Minibinder variants against a bacterial BFN domain-containing protein

The starting design was a 78-residue minibinder of four helices, set against a bacterial BFN domain-containing protein.

Target, possibly one domain of the full protein: MSADGFTRMSLYGINLDLFSSSPIVILKVEGENRYLPIWIGQPEARAILMKLQNTEFPRPLTHDLAANLITELGGTMERVTVTELKDSTFFATISIEIGGRIVEVDSRPSDAIALAVRSGAEIFASDEVIEEAAVVFEEGMEETSEEEVVEKFKEWMNRVSPEDFK

Starting binder: SKAEKMKEVLYEIIRLFIKYKMPEDLLKKFVKAVDAYLNGDPSAFKDILDYSKEAYDQNEKFKRHIVIFLTQFLSSLQ

Computed backbone of the complex, before any changes:
């Protein structure tokens, strides 16, 4: 837990949501088994994946260009922060050090993360976002828990009639 | 084995239905589809996905939990 209400995250991965076919970027709370899924657009998912896979193009793509502009104007991207979840929309801020001061730029989390993987900037999320949207994931399935659920499932199945499965 | 892992995944999804208090008729349909799949009807897998999607569409916490869970399961198959 950060002292300032923000917690460091790591980029766990990007996958497709099998139900919607939409990309999800997954951030992991550092030192914990809590995971924050953020649904993002296809172009931003591609931008993140290409950088993670070291895929290069002859010309800079949009996120490459944006990162280059920051550097060429004398800025250093210090961090990106997922700041707020409002009406199912995640908000982020890009913190850029330039000329001895911090400039904060509003951003979608997808774009902020695409820039972070290019710059090496650290990723944070507010404790409020984590409390609201992060999922506790326990590694592995405990045998006792699974057996209890299987037994409860079997008991439930035995209480229902064949008519309930039509 | 992969078959036993699939069974564990399906039972975990049943736990998620219960945890997030999905409607009883939807849970019954999901359970029936899982039973059919585990008894050798591979076509029941589409029903498993469809009923999971129905739960996904109506409960944000279920939605977040199941996508994390399935992402990690699919990674373990590779």
């Amino acid at each position: 837990m950060s002292a300032d209400g923000f917690t460091r995250m790591s980029l766990y991965g990007i996958n497709l949501d099998l139900f919607s076919s939409s990309p999800i970027v997954i951030l992991k709370v550092e030192g914990e088994n809590r995971y924050l899924p953020i649904w993002i657009g296809q172009p931003e998912a591609r931008a993140i994946l290409m950088k993670l896979q070291n895929t290069e193009f002859p010309r800079p793509l949009t996120h490459d260009l944006a990162a280059n502009l920051i550097t060429e104007l004398g800025g250093t991207m210090e961090r990106v922060t997922v700041t707020e979840l409002k009406d199912s929309t995640f908000f982020a801020t890009i913190s850029i050090e330039i000329g001895g001061r911090i400039v904060e730029v509003d951003s979608r989390p997808s774009d902020a993360i695409a820039l972070a993987v290019r710059s090496g900037a650290e990723i944070f999320a507010s404790d409020e976002v984590i409390e609201e949207a992060a999922v506790v994931f326990e590694e592995g399935m405990e045998e006792t828990s699974e057996e209890e659920v299987v037994e409860k499932f079997k008991e439930w199945m035995n209480r229902v009639s064949p008519e309930d499965f039509k | 084995s992969k078959a036993e892992k699939m069974k564990e995944v399906l039972y975990e999804i049943i736990r998620l239905f219960i945890k997030y208090k999905m409607p009883e008729d939807l849970l019954k349909k999901f359970v029936k589809a899982v039973d059919a799949y585990l008894n050798g009807d591979p076509s029941a897998f589409k029903d498993i996905l469809d009923y999971s999607k129905e739960a996904y569409d109506q409960n944000e916490k279920f939605k977040r939990h199941i996508v994390i869970f399935l992402t990690q399961f699919l990674s373990s198959l590779q």

Binder helix 4 lay across the target's strand residues I24, I26, Y35, P37 and W39 and reached the loop carrying V135 and F137. Helix 3 covered target D17 and F19, while helices 1 and 2 met the target's helical region around V150 and F153. All structures and outcomes here were computed by a structure prediction model, and none was measured.

The first design carried L49Y in helix 3, where the leucine had only grazed target F19. It came out ahead in the prediction and became the best design so far. The tyrosine rested against F19, and binder V67 gained contact with target D17. A larger, aromatic side chain probably covered the phenylalanine more fully.

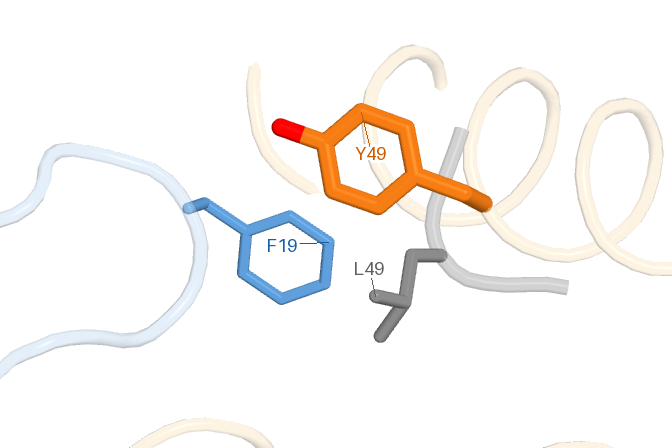
L49Y beside target F19, with the old side chain in gray, the new one in orange and the target's residues in blue. Here and below, any dashes link polar atoms that lie close in one sampled model; the text goes by what most predictions agree on, which may be fewer bonds.

On that background, D35L replaced a helix 2 aspartate that had no steady contact with the target. Predicted affinity was about the same, and the mutation was not kept. The leucine reached target F153 and F165 and the pose shifted, but the added hydrophobic contact brought no evident benefit.

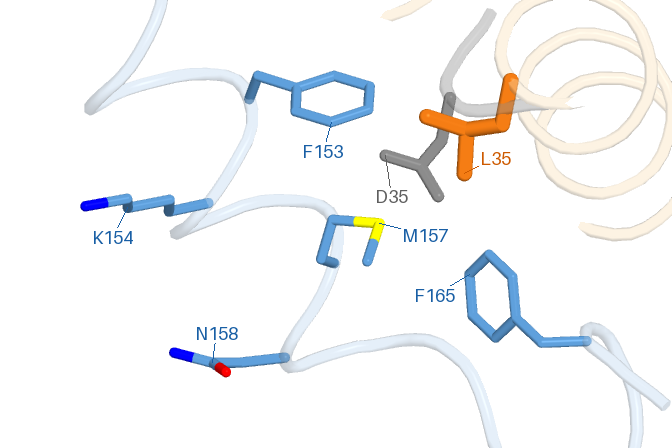
D35L with target F153, M157 and F165.

Q72F changed a helix 4 glutamine that lay against target Y12 and F137. The modelled interaction got much stronger, making L49Y/Q72F the best design so far. The phenylalanine kept both neighbours and added target Y35 and E139. The pose shifted, bringing binder L27 and V31 against target W156 and letting binder K61 hydrogen-bond to the backbone of target E132. This cluster of aromatic residues likely suited a ring better than a polar amide.

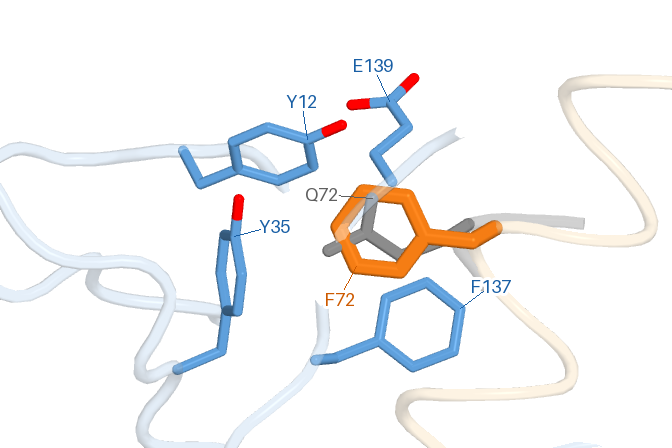
Q72F among target Y12, Y35, F137 and E139.

The next design added E8R/V67L. Binder E8 had brushed target E142, and V67 had sat against target D17, I24 and W39. The pair fell far behind in the prediction and was dropped. R8 only skimmed target E146, and L67 kept the valine's partners, but binder I66 and L74 lost target F19 and L18 respectively, and the K61 hydrogen bond disappeared. The longer leucine may have lifted helix 4, though this design alone could not separate the mutations.

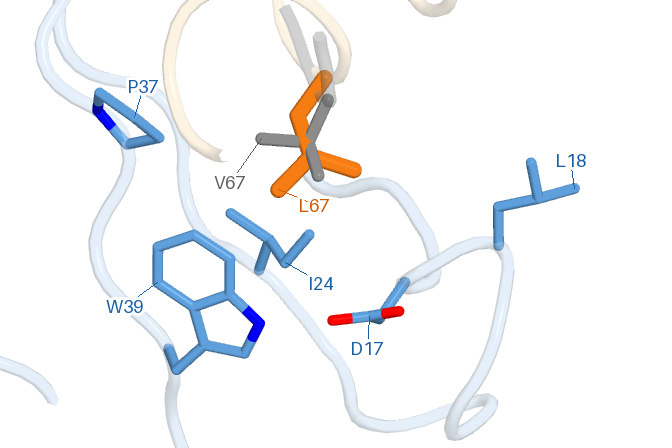
V67L with target D17, I24, P37 and W39.

E12R/F69L altered a helix 1 glutamate with no lasting target contact and a helix 4 phenylalanine that touched target F137. By the model, this design was more likely to bind, and both mutations joined L49Y/Q72F in the best design so far. R12 lay loosely along the target loop from F137 to M141, and L69 still met F137, although the K61 hydrogen bond and the contact of binder Y11 with target F153 were lost. A positive charge near target E138 and E139 plausibly helped, but neither mutation could be credited alone.

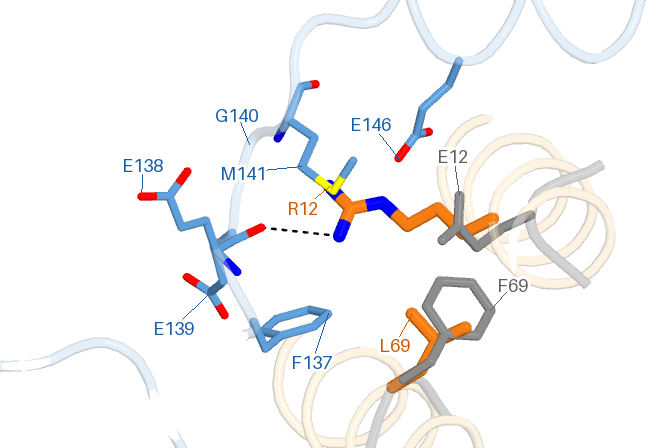
E12R/F69L beside the target loop from F137 to M141.

R64K exchanged a helix 4 arginine nestled against target P37, W39 and A133. Predicted affinity was much lower, so the arginine stayed. Lysine touched the same residues, and binder E24 even gained a salt bridge with target R159, so the contacts did not explain the result. Arginine's flat guanidinium group may fit beside the tryptophan in a way that lysine cannot.

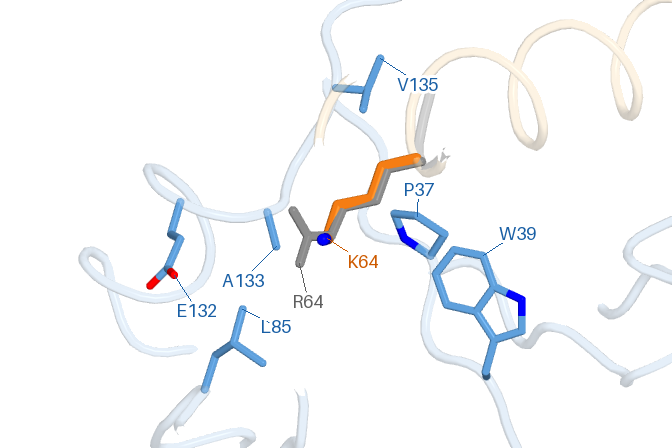
R64K with target P37, W39 and A133.

E8R was then made alone, at a glutamate that now sat near the like charge of target E146. The modelled interaction was essentially unchanged, and E8 was retained. The arginine formed a salt bridge with target E143, perhaps too exposed to water to add much. This pointed to V67L as the likelier cause of the E8R/V67L loss, although the background had since changed.

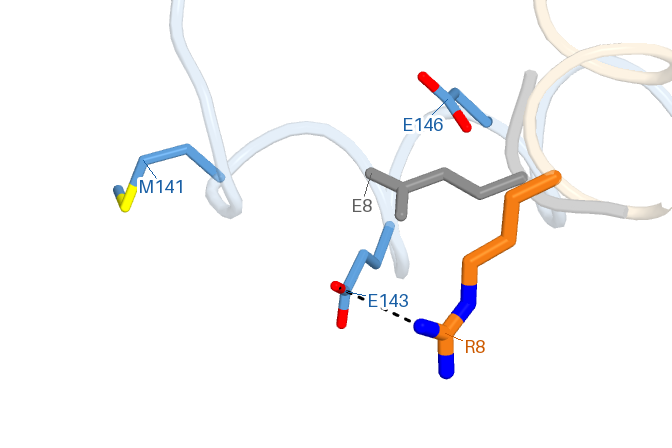
E8R near target M141, E143 and E146.

R64K/L69F combined the lysine with a return to phenylalanine at position 69. R64 had met target P37, W39 and A133, and L69 had met target F137. The design came out far behind in the prediction and was set aside. Both positions kept their partners, while binder Y11 regained target F153 and binder V67 lost target P37. R64K alone had produced a similarly large loss, which phenylalanine evidently did not repair.

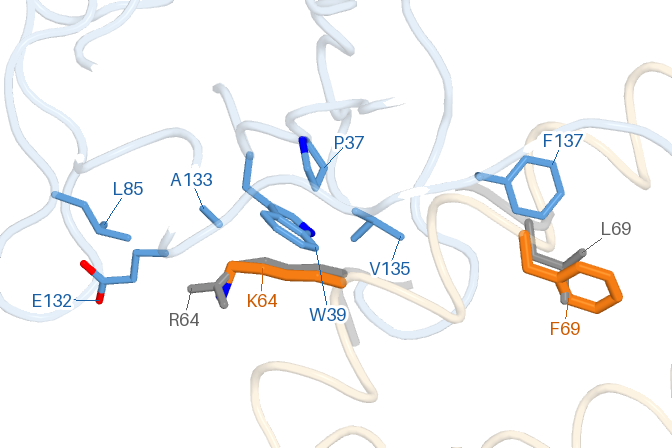
R64K/L69F with target P37, W39, A133 and F137.

I68Q replaced an isoleucine in the middle of the helix 4 face, surrounded by target I26, Y35, P37, V135 and F137. The model made this design much less likely to bind. Glutamine lost P37, and binder T71 lost its hydrogen bond to target N15. New helix 1 contacts, including a salt bridge from R15 to target E146, did not compensate. Burying an amide in so hydrophobic a pocket was the probable cost.

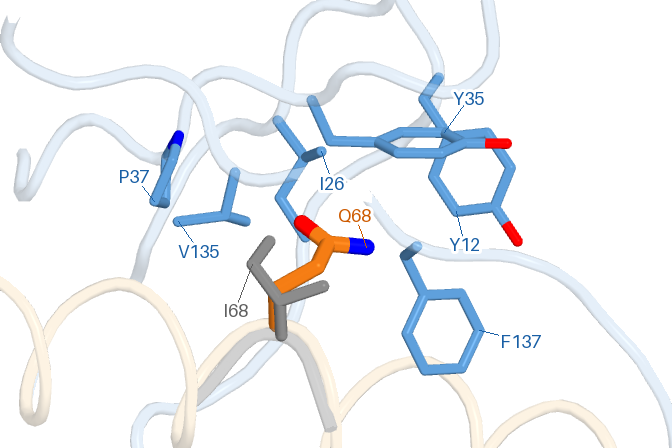
I68Q among target I26, Y35, P37, V135 and F137.

V67F changed the neighbouring valine, which contacted target D17, I24, P37 and W39. The modelled interaction got much weaker. The ring reached target N15 and I26 but left D17 and W39, and as the pose shifted, binder Y11, K32 and S52 lost target V150, F165 and F19 respectively. Together with V67L, this suggested a site with room for valine and little more.

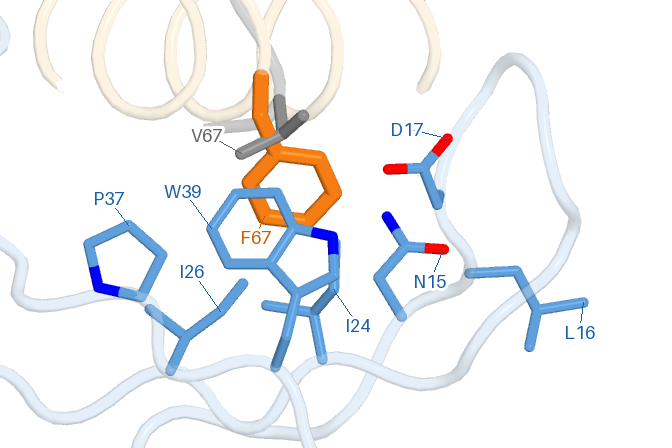
V67F with target N15, I24, I26, P37 and W39.

K63W put tryptophan in place of a helix 4 lysine that leaned on target W39. Predicted affinity was far lower. The new ring still touched W39, but binder V67 lost target D17 and P37, and binder L70 lost target F19. The added bulk probably disturbed the seating of the helix.

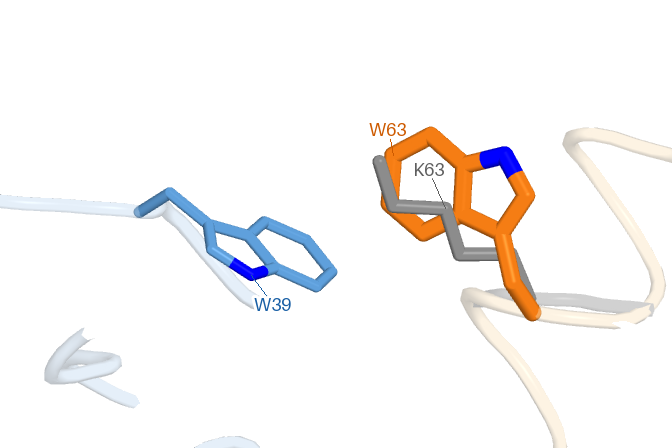
K63W beside target W39, with the old binder laid onto the new pose.

In H65L, the residue replaced was a helix 4 histidine in contact with target V135. This design came out behind in the prediction. Leucine kept that contact, and binder R15 gained a salt bridge with target E146, leaving no clear explanation in the contacts. A partly exposed position may favor the more polar histidine.

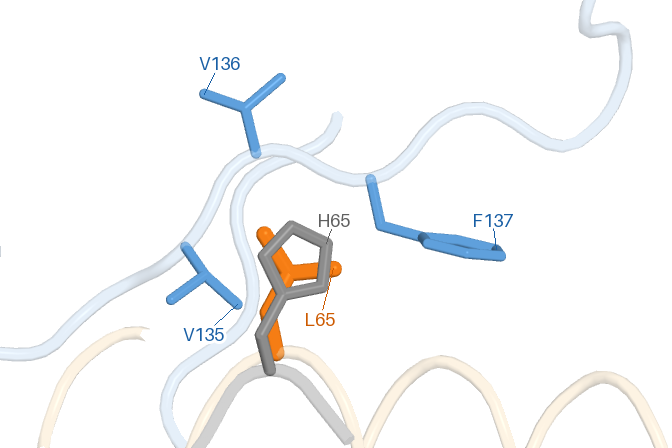
H65L with target V135, V136 and F137.

R12K/Y56R changed the arginine that skirted the target's acidic loop and a helix 3 tyrosine that hydrogen-bonded to target D17 while lying against D17 and F19. The modelled interaction got weaker, and neither mutation was kept. K12 made no steady target contact. R56 formed a salt bridge with D17 and still touched F19, but binder V67 lost D17. Either change could have contributed.

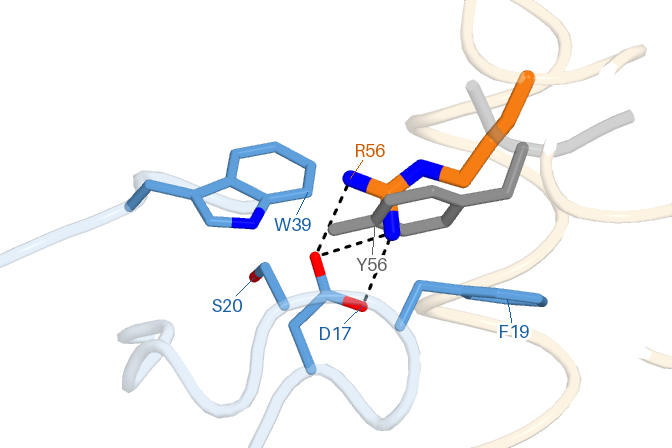
Y56R, from the R12K/Y56R design, with target D17, F19 and W39.

R12W was made singly, at the arginine in light contact with target F137 through M141. The result was less likely to bind, by the model. Tryptophan settled against M141 alone, which suggested that a flexible positive side chain suited this acidic loop better than a large neutral ring.

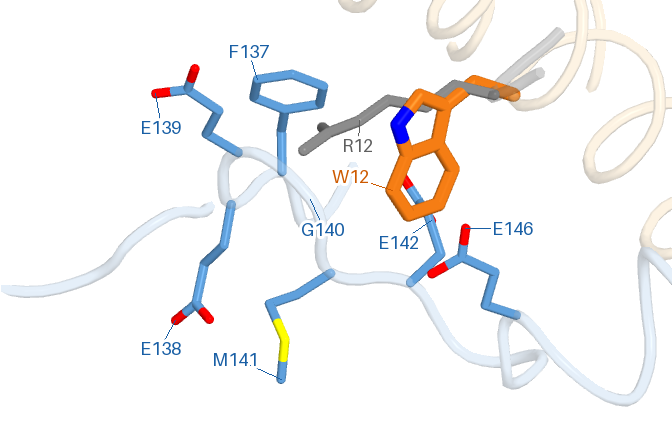
R12W beside target E138, E139, G140 and M141.

Y56R by itself again replaced the tyrosine that engaged target D17 and F19. Predicted affinity was lower. The salt bridge to D17 formed again and binder V67 again lost D17, while binder Y49 gained a hydrogen bond to the backbone of F19. Y56R was thus enough to account for the R12K/Y56R result. Charge pairing apparently could not replace a ring and hydroxyl that served both target residues at once.

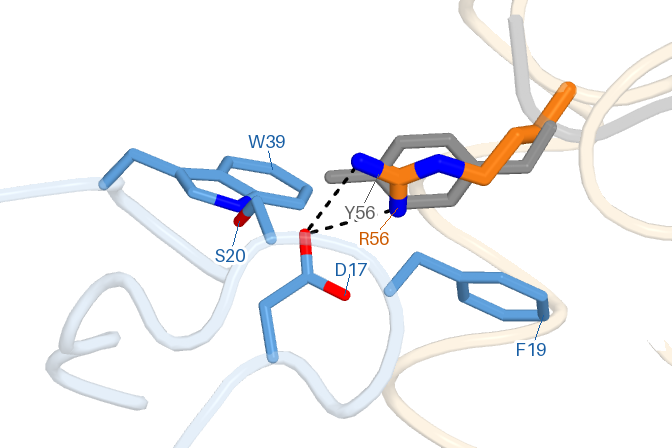
Y56R with target D17, F19, S20 and W39.

V31I/Y56S changed a helix 2 valine touching target F153, along with the same tyrosine at target D17 and F19. The pair fell behind in the prediction and was not kept. Isoleucine extended its reach to target W156 and M157, whereas serine kept F19 but lost D17, hydrogen bond included. Removing the tyrosine was the likelier cause, given Y56R, but neither mutation was tested alone.

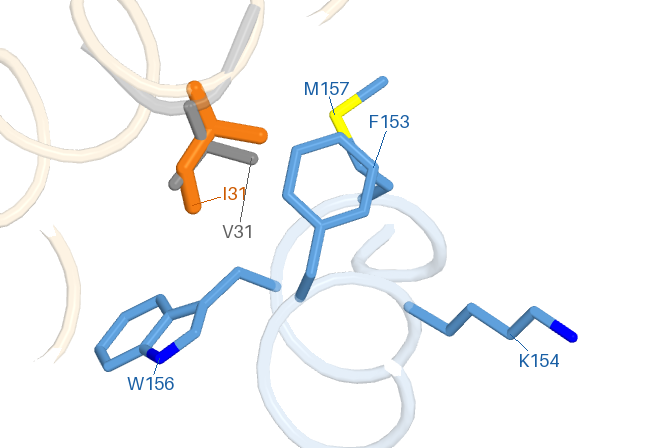
V31I with target F153, W156 and M157.

The best design overall was E12R/L49Y/F69L/Q72F. It came out far ahead of the start in the prediction, and its interface was modelled with confidence.

Its sequence: SKAEKMKEVLYRIIRLFIKYKMPEDLLKKFVKAVDAYLNGDPSAFKDIYDYSKEAYDQNEKFKRHIVILLTFFLSSLQ

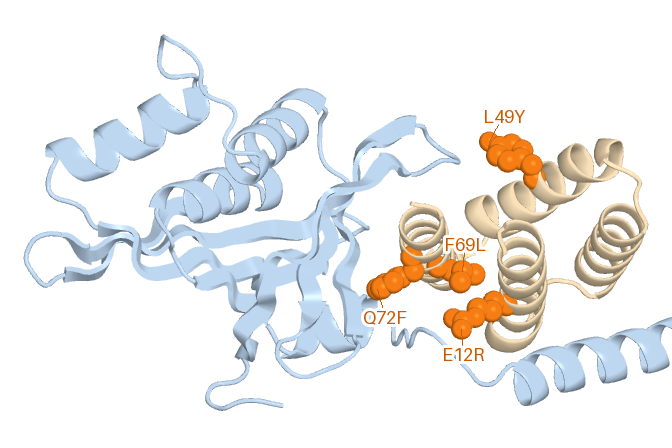
The whole complex, with the target in pale blue, the binder in pale orange and the side chains of E12R/L49Y/F69L/Q72F as orange spheres.

The predictions favored a binder anchored by helix 4, where a few positions carried the interface. They favored a small hydrophobic valine at 67, a nonpolar isoleucine at 68, and phenylalanine at 72 among target Y12, Y35 and F137. Beside target W39, they preferred lysine to tryptophan at 63 and arginine to lysine at 64, and beside target V135, histidine to leucine at 65. On helix 3, they favored tyrosines at 49 and 56 to cover target F19, with Y56 also hydrogen-bonding to target D17. Arginine at 12 appeared to suit the acidic loop, though its gain was seen only together with leucine at 69.

The changes to avoid, by the model, were extra bulk at binder positions 63 or 67, a polar residue at 68, and the loss of R64 or Y56. New peripheral contacts at 8 and 35 left predicted affinity about where it was, so the fit of helices 3 and 4 appeared to matter more than added contact at the edges.